The target was the divalent-cation tolerance protein CutA, from Actinomycetes.

Target sequence: MSDQLCTVTITAESAEWLAGFIRGLVSNRLAACGNVIPAVRSIYAWDGEVQDDPEALALIHTRAEHVAAIVARADAEHPYDTPQVLAMPITESHPGYRQWVIDQTEPLSDAATR

Starting nanobody, numbered sequentially along the chain: QVQLVESGGGSVQAGGSLRLSCAASGSTSSIKVMAWFRQAPGKGREGVAVIGKRPYYADAVKGRFTISQDNAKNTLYLQMNSLKPEDTAMYYCAARNSRNVPGQLLKESHFAYWGQGTQVTVSS

In silico complex, binder last:
């Protein structure tokens, strides 16, 4: 239960911003790592018109219990007013990689997080 | 209906400073986000600065320009320091009535209300 893993997706205009955000998460042991895809196209509707914007995408691997903290941090730091911050549970994984993600992140506890 | 009127433009030497103002009038309570855009001769209109949850700037002006807002006066400001010839453009105030834009804050198509612009000219 406390070892459930998630991948968190975040988009932003700047790949460099995403890299900096991930550095902060890794440094604080809120995430084990993140991948930055420097070029994606974001297709969405606005005022009845389809938009097509260049963006970057981050894939961040961490414990499910850290998702709320990552969402809160993104809400405070992300340049967008309504950023994409979505979590997807990891249902299967390479066991060594799973253990590495767990080892690189700080588990929540009442004493440690208060 | 919302009306936006810019002022404070003018001519300065490179390295100088200007402060732009944008006065909003009409149904201003519906305005959620205000921004500055600019258009150089022969170019498309580009975003400069916006106040969403917090100030955000285009890379070209970051560290030199400061956006601020006086809600009591419904006025948006742009303090422009260390001006360069490439900052020469018509500067426009823009507004939209929604904060919930999923993505880029300085995308022209997200803004519904526009002023007539104020000219800024920076000579070398």
């Amino acid at each position: 239960m406390s070892d459930q893993l998630c991948t968190v997706t975040i988009t932003a205009e700047s790949a460099e911003w995403l890299a900096g955000f991930i550095r902060g998460l890794v440094s604080n042991r809120l995430a084990a790592c993140g991948n930055v895809i420097p070029a994606v196209r974001s297709i969405y509707a606005w005022d009845g018109e389809v938009q097509d914007d260049p963006e970057a995408l981050a894939l961040i691997h961490t414990r499910a219990e850290h998702v709320a903290a990552i969402v809160a941090r993104a809400d405070a730091e992300h340049p967008y007013d309504t950023p994409q911050v979505l979590a997807m549970p990891i249902t299967e994984s390479h066991p060594g990689y799973r253990q590495w993600v767990i080892d690189q992140t700080e588990p929540l506890s009442d004493a440690a997080t208060r | 209906q919302v009306q936006l009127v810019e002022s404070g433009g003018g001519s300065v030497q490179a390295g100088g400073s200007l402060r732009l103002s944008c006065a909003a009038s009409g149904s201003t309570s519906s305005i959620k986000v205000m921004a500055w855009f600019r258009q150089a001769p022969g170019k498309g209109r580009e975003g400069v600065a916006v106040i969403g949850k917090r100030p955000y700037y285009a890379d070209a002006v970051k560290g030199r320009f400061t956006i601020s807002q006086d809600n009591a006066k419904n006025t948006l400001y742009l303090q422009m320091n260390s001006l360069k010839p490439e900052d020469t453009a018509m500067y426009y105030c823009a507004a939209r009535n929604s904060r919930n834009v999923p993505g880029q804050l300085l995308k022209e198509s997200h803004f519904a209300y526009w002023g007539q612009g104020t000219q800024v000219t920076v000579s070398s």

All structures and binding effects here are computed estimates that experiments would have to confirm.

## Step 1: G103Y

The nanobody's Gly103, in CDR3, only grazed the target's Tyr80 and Thr82. With G103Y, the design came out ahead in the prediction and became the parent. The new tyrosine lay against target Tyr44, probably adding useful aromatic contact where there had been no side chain. The binder's Gln104 lost a hydrogen bond to the target backbone.

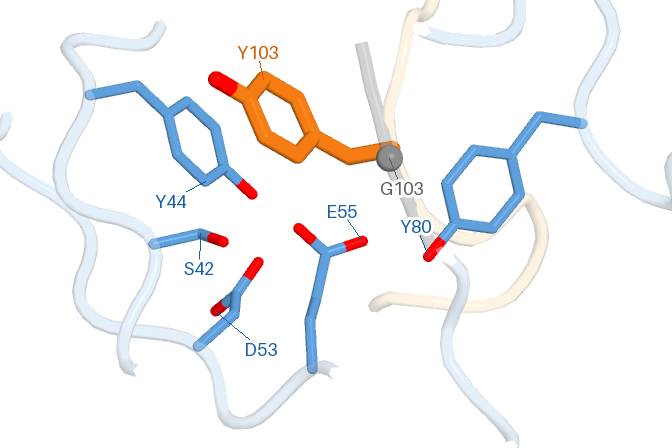
G103Y near target Tyr44 and Tyr80, with the old side chain gray, the new one orange and target residues blue. Dashes in these pictures mark polar contacts in a single prediction; the description keeps to bonds found in a majority of the models.

## Step 2: P102G/Y103G

In CDR3, Pro102 rested on target Thr82 and Tyr103 on target Tyr44. The double change P102G/Y103G was far less likely to bind, by the model, and was dropped. No reliable placement on the target emerged. Two adjacent glycines may have loosened the loop, besides removing both rings.

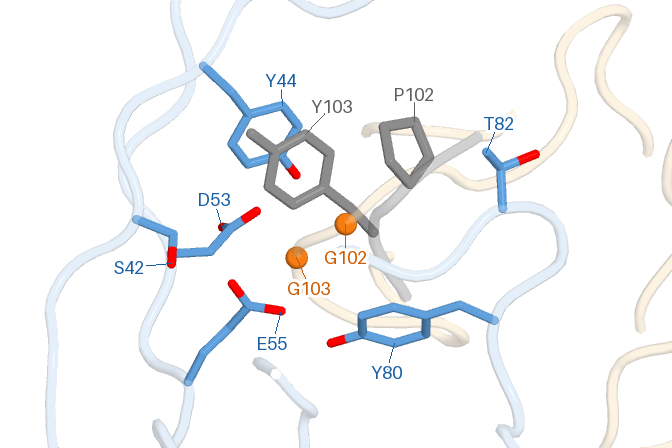
P102G/Y103G, with target Tyr44, Tyr80 and Thr82.

## Step 3: R54T

Arg54 in CDR2 hydrogen-bonded to the backbone of target Ala76, Glu77 and His78 and leaned on Glu77. R54T fell behind in the prediction, so arginine stayed. Threonine made no lasting contact and the nanobody shifted, with its Lys53 trading bonds to target Asp75 and Asp81 for contacts along His78 to Tyr80. Threonine was probably too short to reach the carbonyls at this helix end.

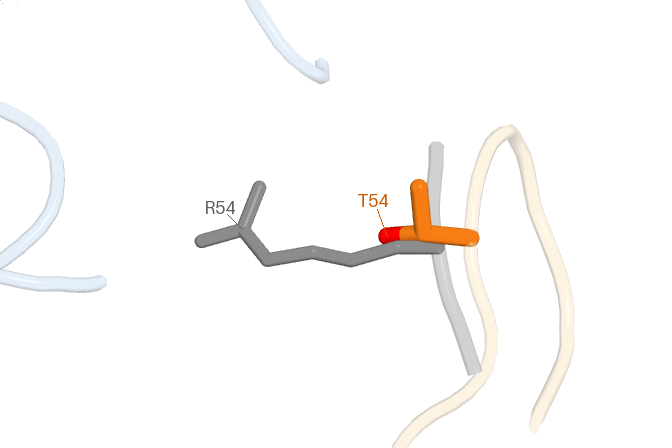
R54T, with the old binder laid onto the new pose and no target residue close enough to draw.

## Step 4: S98P/P102V

S98P/P102V altered two CDR3 residues: Ser98, which brushed target Trp46, and Pro102, which sat against target Thr82. The variant finished far behind in the prediction and was discarded. The model could not place it with confidence. Adding one proline and removing another may have reshaped the loop.

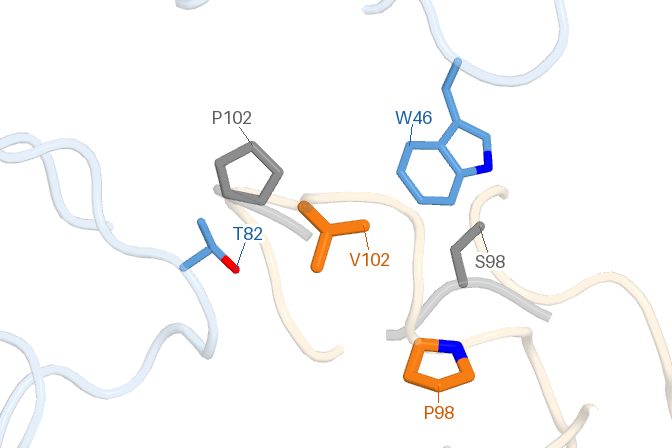
S98P/P102V laid onto the parent's pose, with target Trp46 and Thr82.

## Step 5: K107R

Lys107 in CDR3 lay against target Asp53 and formed a salt bridge with it. K107R came out about level in the prediction, and the parent was retained. Arginine made the same contacts, suggesting that either long, positive side chain could serve this aspartate.

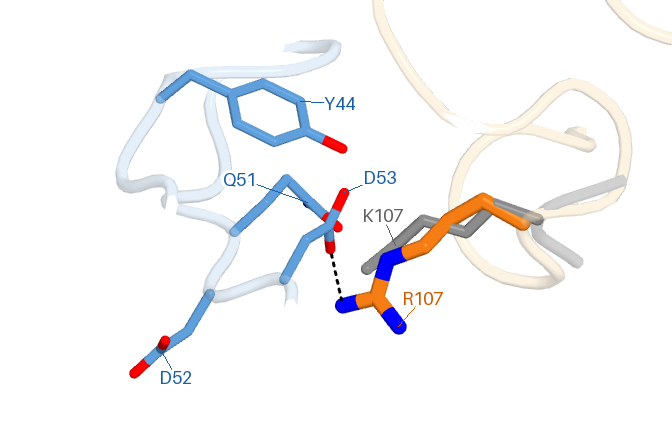
K107R, with target Tyr44, Gln51 and Asp53.

## Step 6: Q104R/L105M

In CDR3, Gln104 touched target Glu13 and Tyr80, while Leu105 touched target Tyr80 and Asp81. By the model, Q104R/L105M was more likely to bind, and both changes were carried forward. Each new residue kept the old contacts, and Arg104 added a salt bridge to Glu13. A positive charge plausibly suited this acidic surface, and flexible methionine may have fitted Tyr80 better, but their shares were not separated.

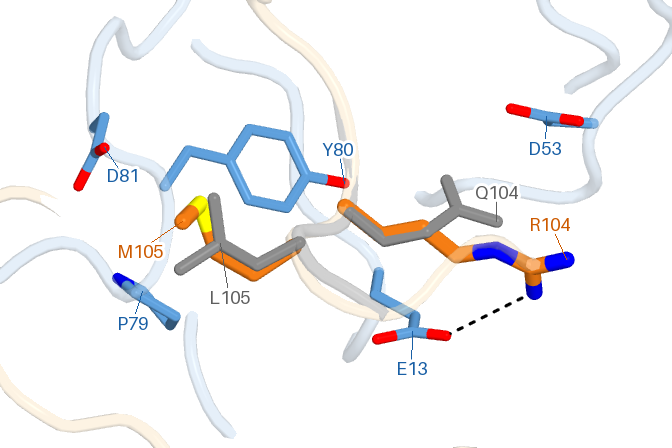
Q104R/L105M, with target Glu13, Tyr80 and Asp81.

## Step 7: R104G/M105P/H110R

R104G/M105P/H110R replaced three CDR3 residues. Arg104 contacted target Glu13 and Tyr80, Met105 covered Tyr80 and Asp81, and His110 lay against Tyr44 and Trp46, hydrogen-bonding to the former. The prediction put this variant far behind, and the parent stood. Arg110 kept the histidine's contacts and added a salt bridge to target Asp53. However, Gly104 hardly reached the target and Pro105 touched only Tyr80, losses that probably outweighed the added charge pair.

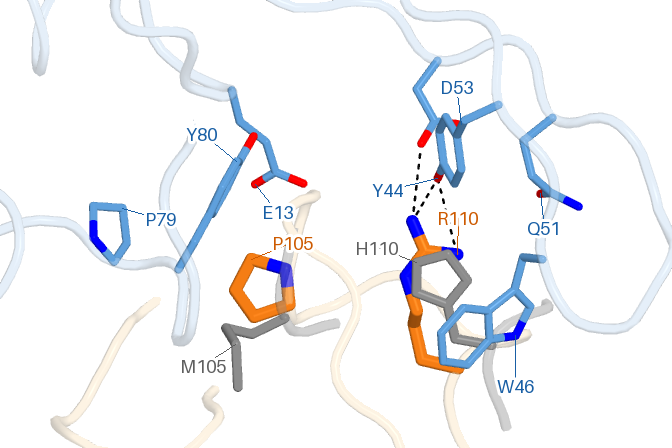
M105P and H110R, with target Tyr44, Trp46, Asp53 and Tyr80.

## Step 8: V33T/N97D/S109I

Val33 in CDR1 and Asn97 in CDR3 had no stable target contact. Ser109 in CDR3 hydrogen-bonded to target Gln51 and, through its backbone, to Trp46. V33T/N97D/S109I moved ahead in the prediction and became the parent.

Thr33 gained a hydrogen bond to target Asp81, and Ile109 kept the backbone bond while nestling against Trp46 and Gln51. Asp97 made no lasting contact. The binder's Arg99 now engaged target Trp46 and Asp47, although Arg104 lost its salt bridge. The new hydroxyl and the added nonpolar contact were both plausible contributors, but neither was tested alone.

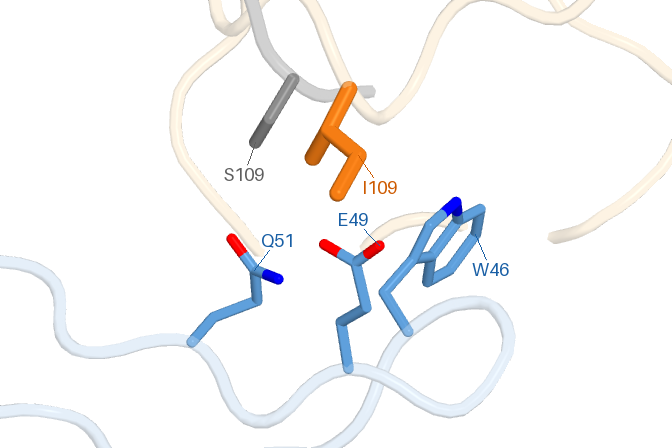
S109I, with target Trp46, Glu49 and Gln51.

## Step 9: K53W/R104N/K107H

Lys53 in CDR2 formed a salt bridge with target Asp75 and hydrogen bonds to Asp75 and Asp81. In CDR3, Arg104 lay along target Glu13 and Tyr80, and Lys107 bonded to Tyr44, Gln51 and Asp53. K53W/R104N/K107H was much less likely to bind, by the model, and was set aside. It had no dependable docked position, perhaps because three positive charges facing an acidic surface went at once.

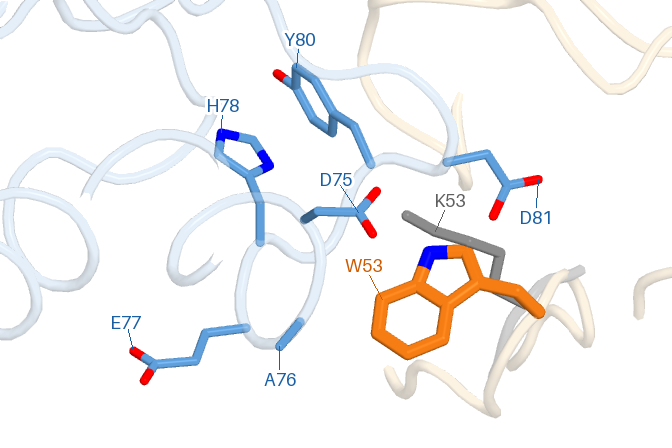
K53W, with target Asp75, His78 and Asp81.

## Step 10: Y56W/R96S

Tyr56 in CDR2 hydrogen-bonded to target Glu13 and rested on Pro79, while Arg96 in CDR3 skimmed target Asp81. Y56W/R96S trailed far behind in the prediction and was not kept. Tryptophan still met Pro79 but, lacking the hydroxyl, made no bond to Glu13. Ser96 was out of contact, and the binder's Thr33 lost its bond to Asp81. Weaker polar pairing at either site could have contributed.

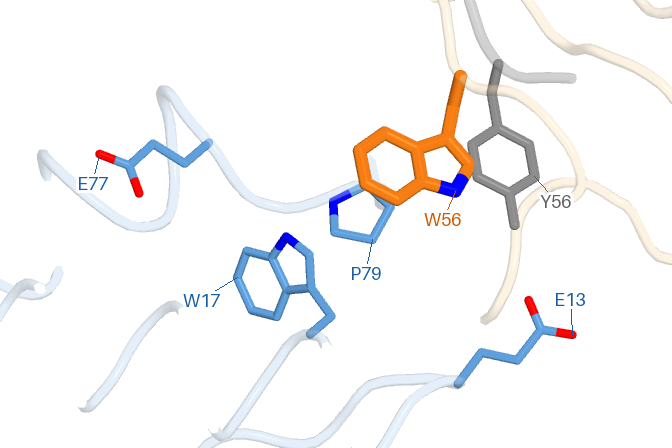
Y56W, with target Glu13 and Pro79.

## Step 11: P102G

P102G changed only the CDR3 proline that rested on target Thr82. The model rated it far less likely to bind, so proline remained. Glycine formed a backbone-to-backbone hydrogen bond with Thr82, and the binder's Arg104 regained its salt bridge to target Glu13. Yet Asn100 and Arg104 of the binder came away from Thr82 and Tyr80, respectively. Proline probably held the loop in a shape that served its neighbours too.

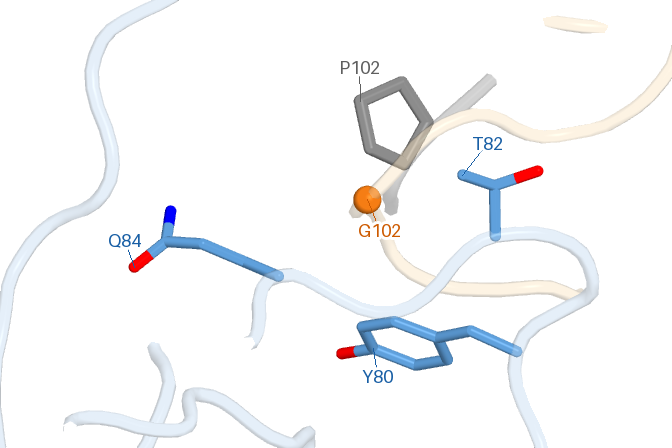
P102G, with target Tyr80, Thr82 and Gln84.

## Step 12: T33G/R54P/Y103I

T33G/R54P/Y103I spanned all three loops. Thr33 bonded to target Asp81, Arg54 to the backbone of Asp75, Ala76 and His78, and Tyr103 leaned on Tyr44. The result came out far behind in the prediction and was dropped. Gly33 lost contact, Pro54 only rested on target Glu77, and Ile103 touched Tyr44 and Glu55. As with R54T, the binder's Lys53 let go of Asp75, suggesting that Arg54 helped position it.

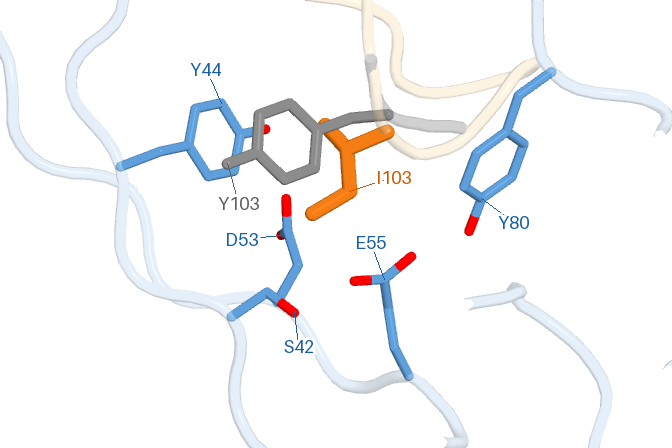
Y103I, with target Ser42, Tyr44 and Glu55.

## Step 13: P102L/Y103F/I109L

In CDR3, Pro102 met target Thr82, Tyr103 met Tyr44, and Ile109 met Trp46 and Gln51. Predicted binding for P102L/Y103F/I109L fell far behind, leaving the parent in place. Leu102 and Phe103 kept their partners, with Phe103 also reaching target Ser42, but Leu109 scarcely contacted the target and lost the backbone bond to Trp46. The binder's Thr33 and Lys53 also lost bonds to Asp81. Side-chain shape seemed to matter beyond hydrophobicity, though no single change could be blamed.

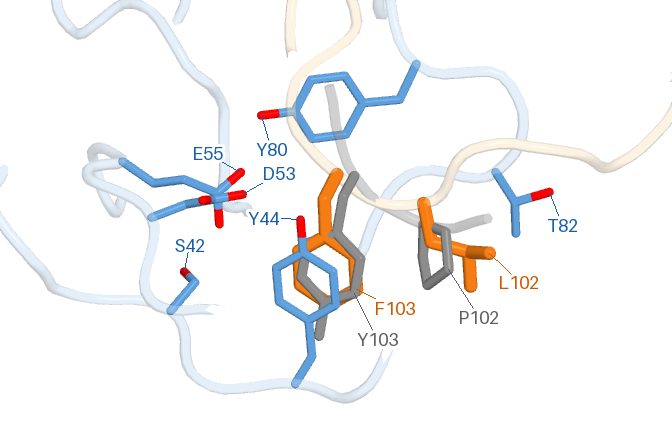
P102L and Y103F, with target Ser42, Tyr44 and Thr82.

## Step 14: R99T/M105L/K107R

Within CDR3, Arg99 lay on target Trp46 and paired with Asp47, Met105 covered Tyr80 and Asp81, and Lys107 bonded to Tyr44, Gln51 and Asp53. R99T/M105L/K107R was far less likely to bind, by the model, and was discarded. Thr99 left Trp46 and Asp47, Leu105 shifted to Pro79 and Tyr80, and Arg107 lost the Tyr44 bond. K107R alone had been neutral in an earlier parent, so the other two changes were likelier causes.

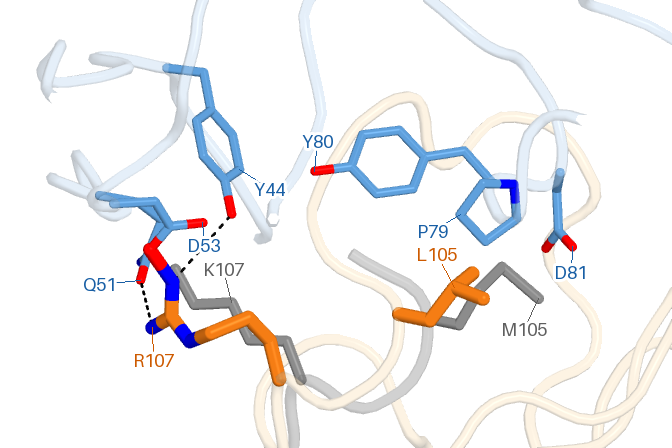
M105L and K107R, with target Gln51, Asp53, Pro79 and Tyr80.

## Step 15: G52A/R104Y

Gly52 in CDR2 lay at the edge of target Asp81, and Arg104 in CDR3 ran along target Glu13 and Tyr80. G52A/R104Y came out behind in the prediction and was not carried forward. Ala52 added little contact. Tyr104 touched target Glu13, Asp53 and Glu55 and hydrogen-bonded with Pro54 and Tyr80, but the binder's Lys53 and Lys107 lost bonds to Asp81 and Tyr44, respectively. Those losses, or the missing positive charge, may have offset the new contacts.

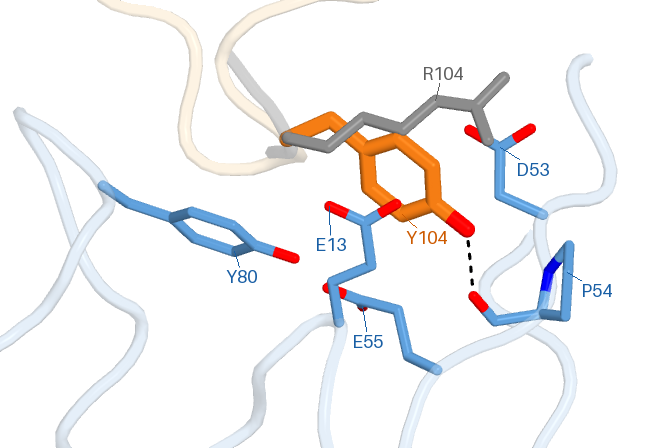
R104Y, with target Glu13, Asp53, Pro54, Glu55 and Tyr80.

## Step 16: Y103M

Tyr103 in CDR3 sat against target Tyr44. On its own, Y103M put the design far behind in the prediction, and tyrosine stayed. Methionine reached both Tyr44 and Ser42, but the binder's Arg99 lost target Trp46 and Asp47, and its Asn100 lost Thr82. The rigid tyrosine ring may have braced the loop in a way that a flexible chain could not.

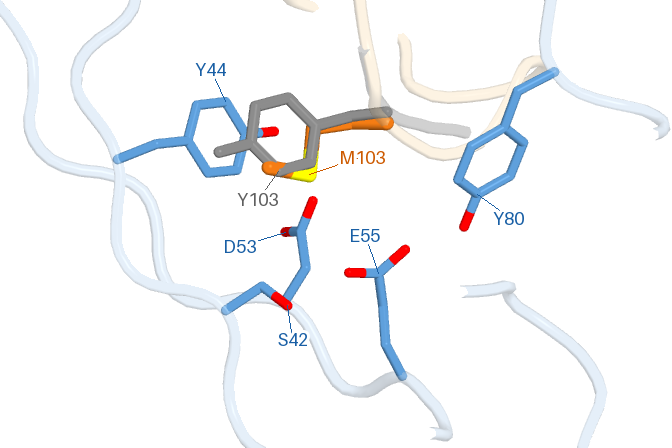
Y103M, with target Ser42 and Tyr44.

## Step 17: R99I/Y103H/R104G

In CDR3, Arg99 engaged target Trp46 and Asp47, Tyr103 touched Tyr44, and Arg104 touched Glu13 and Tyr80. The model made R99I/Y103H/R104G much less likely to bind, and the parent held. His103 contacted target Ser42 and Tyr44 and hydrogen-bonded to Glu55. Ile99, however, made only a backbone bond to Thr82, Gly104 offered almost nothing, and the binder's Thr33 and Lys53 lost bonds to Asp81. Removing two arginines probably cost more than histidine supplied.

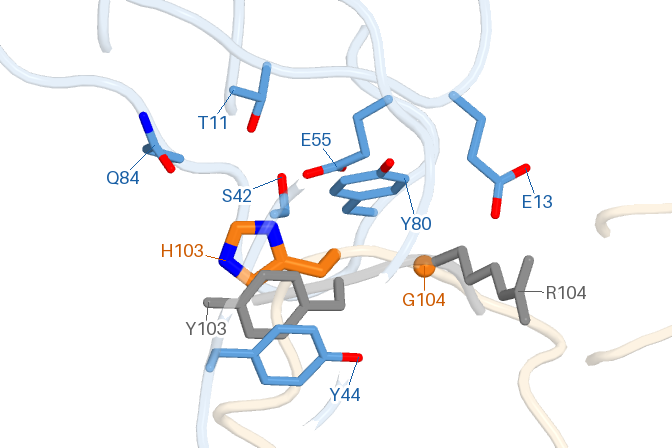
Y103H and R104G, with target Glu13, Tyr44, Glu55 and Tyr80.

## Step 18: R99S/N100G/P102G

Arg99 reached target Trp46 and Asp47, while its CDR3 neighbours Asn100 and Pro102 rested on Thr82. R99S/N100G/P102G landed far behind in the prediction and was dropped. Ser99 had no lasting contact, and both glycines only brushed the target. P102G alone had already been very costly, so the effect of the other two changes remained unclear.

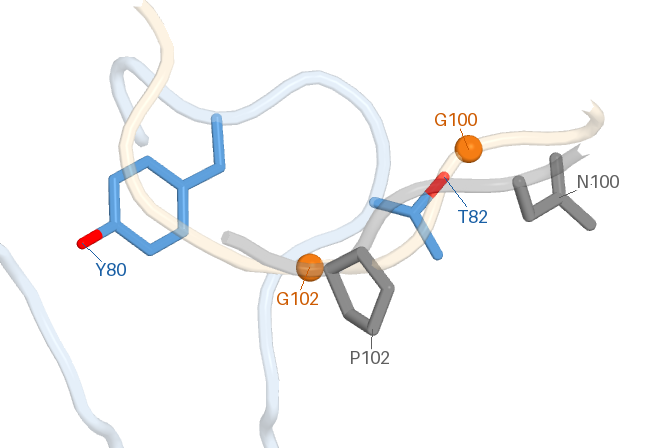
N100G and P102G, with target Tyr80 and Thr82.

## What the predictions favor

The best design came from step 8. It carried V33T/N97D/G103Y/Q104R/L105M/S109I and was far more likely to bind than the starting nanobody, by the model.

Final sequence: QVQLVESGGGSVQAGGSLRLSCAASGSTSSIKTMAWFRQAPGKGREGVAVIGKRPYYADAVKGRFTISQDNAKNTLYLQMNSLKPEDTAMYYCAARDSRNVPYRMLKEIHFAYWGQGTQVTVSS

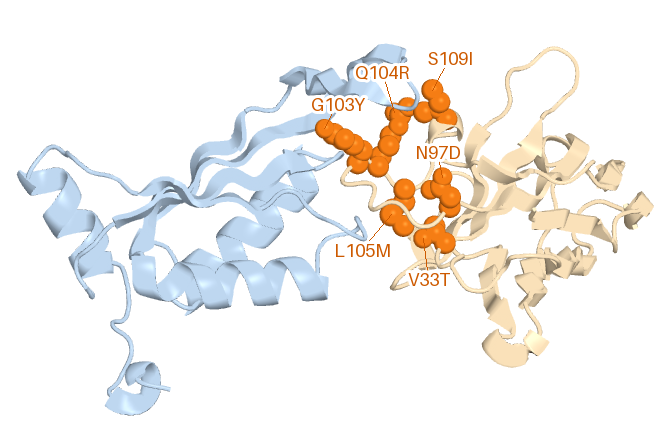
The final complex, with the target pale blue, the binder pale orange and side chains that differ from the start as orange spheres.

The predictions favor long, positive side chains against this acidic surface. In CDR2, Lys53 pairs with target Asp75, and Arg54 bonds to the backbone at the nearby helix end. In CDR3, Arg99 pairs with target Asp47, and lysine or arginine at 107 pairs with Asp53. Arg104 lies along target Glu13 and Tyr80, though its salt bridge came and went. Hydroxyls on the binder's Thr33 and Tyr56 suit target Asp81 and Glu13, respectively.

The target's aromatic residues call for closely fitted partners: Tyr103 and His110 against Tyr44, Val101 and Ile109 against Trp46, and Met105 against Tyr80. The binder's Asn100 and Pro102 cover target Thr82. Single changes give the clearest support for Arg54, Pro102 and Tyr103; the other preferences rest mostly on modelled contacts and combined changes.

The predictions argue against putting glycines into the contacting stretch of CDR3, moving its prolines, stripping positive charges, or treating similar nonpolar residues as interchangeable. An extra hydrogen bond or salt bridge is no guarantee of better predicted binding when neighbouring contacts are lost.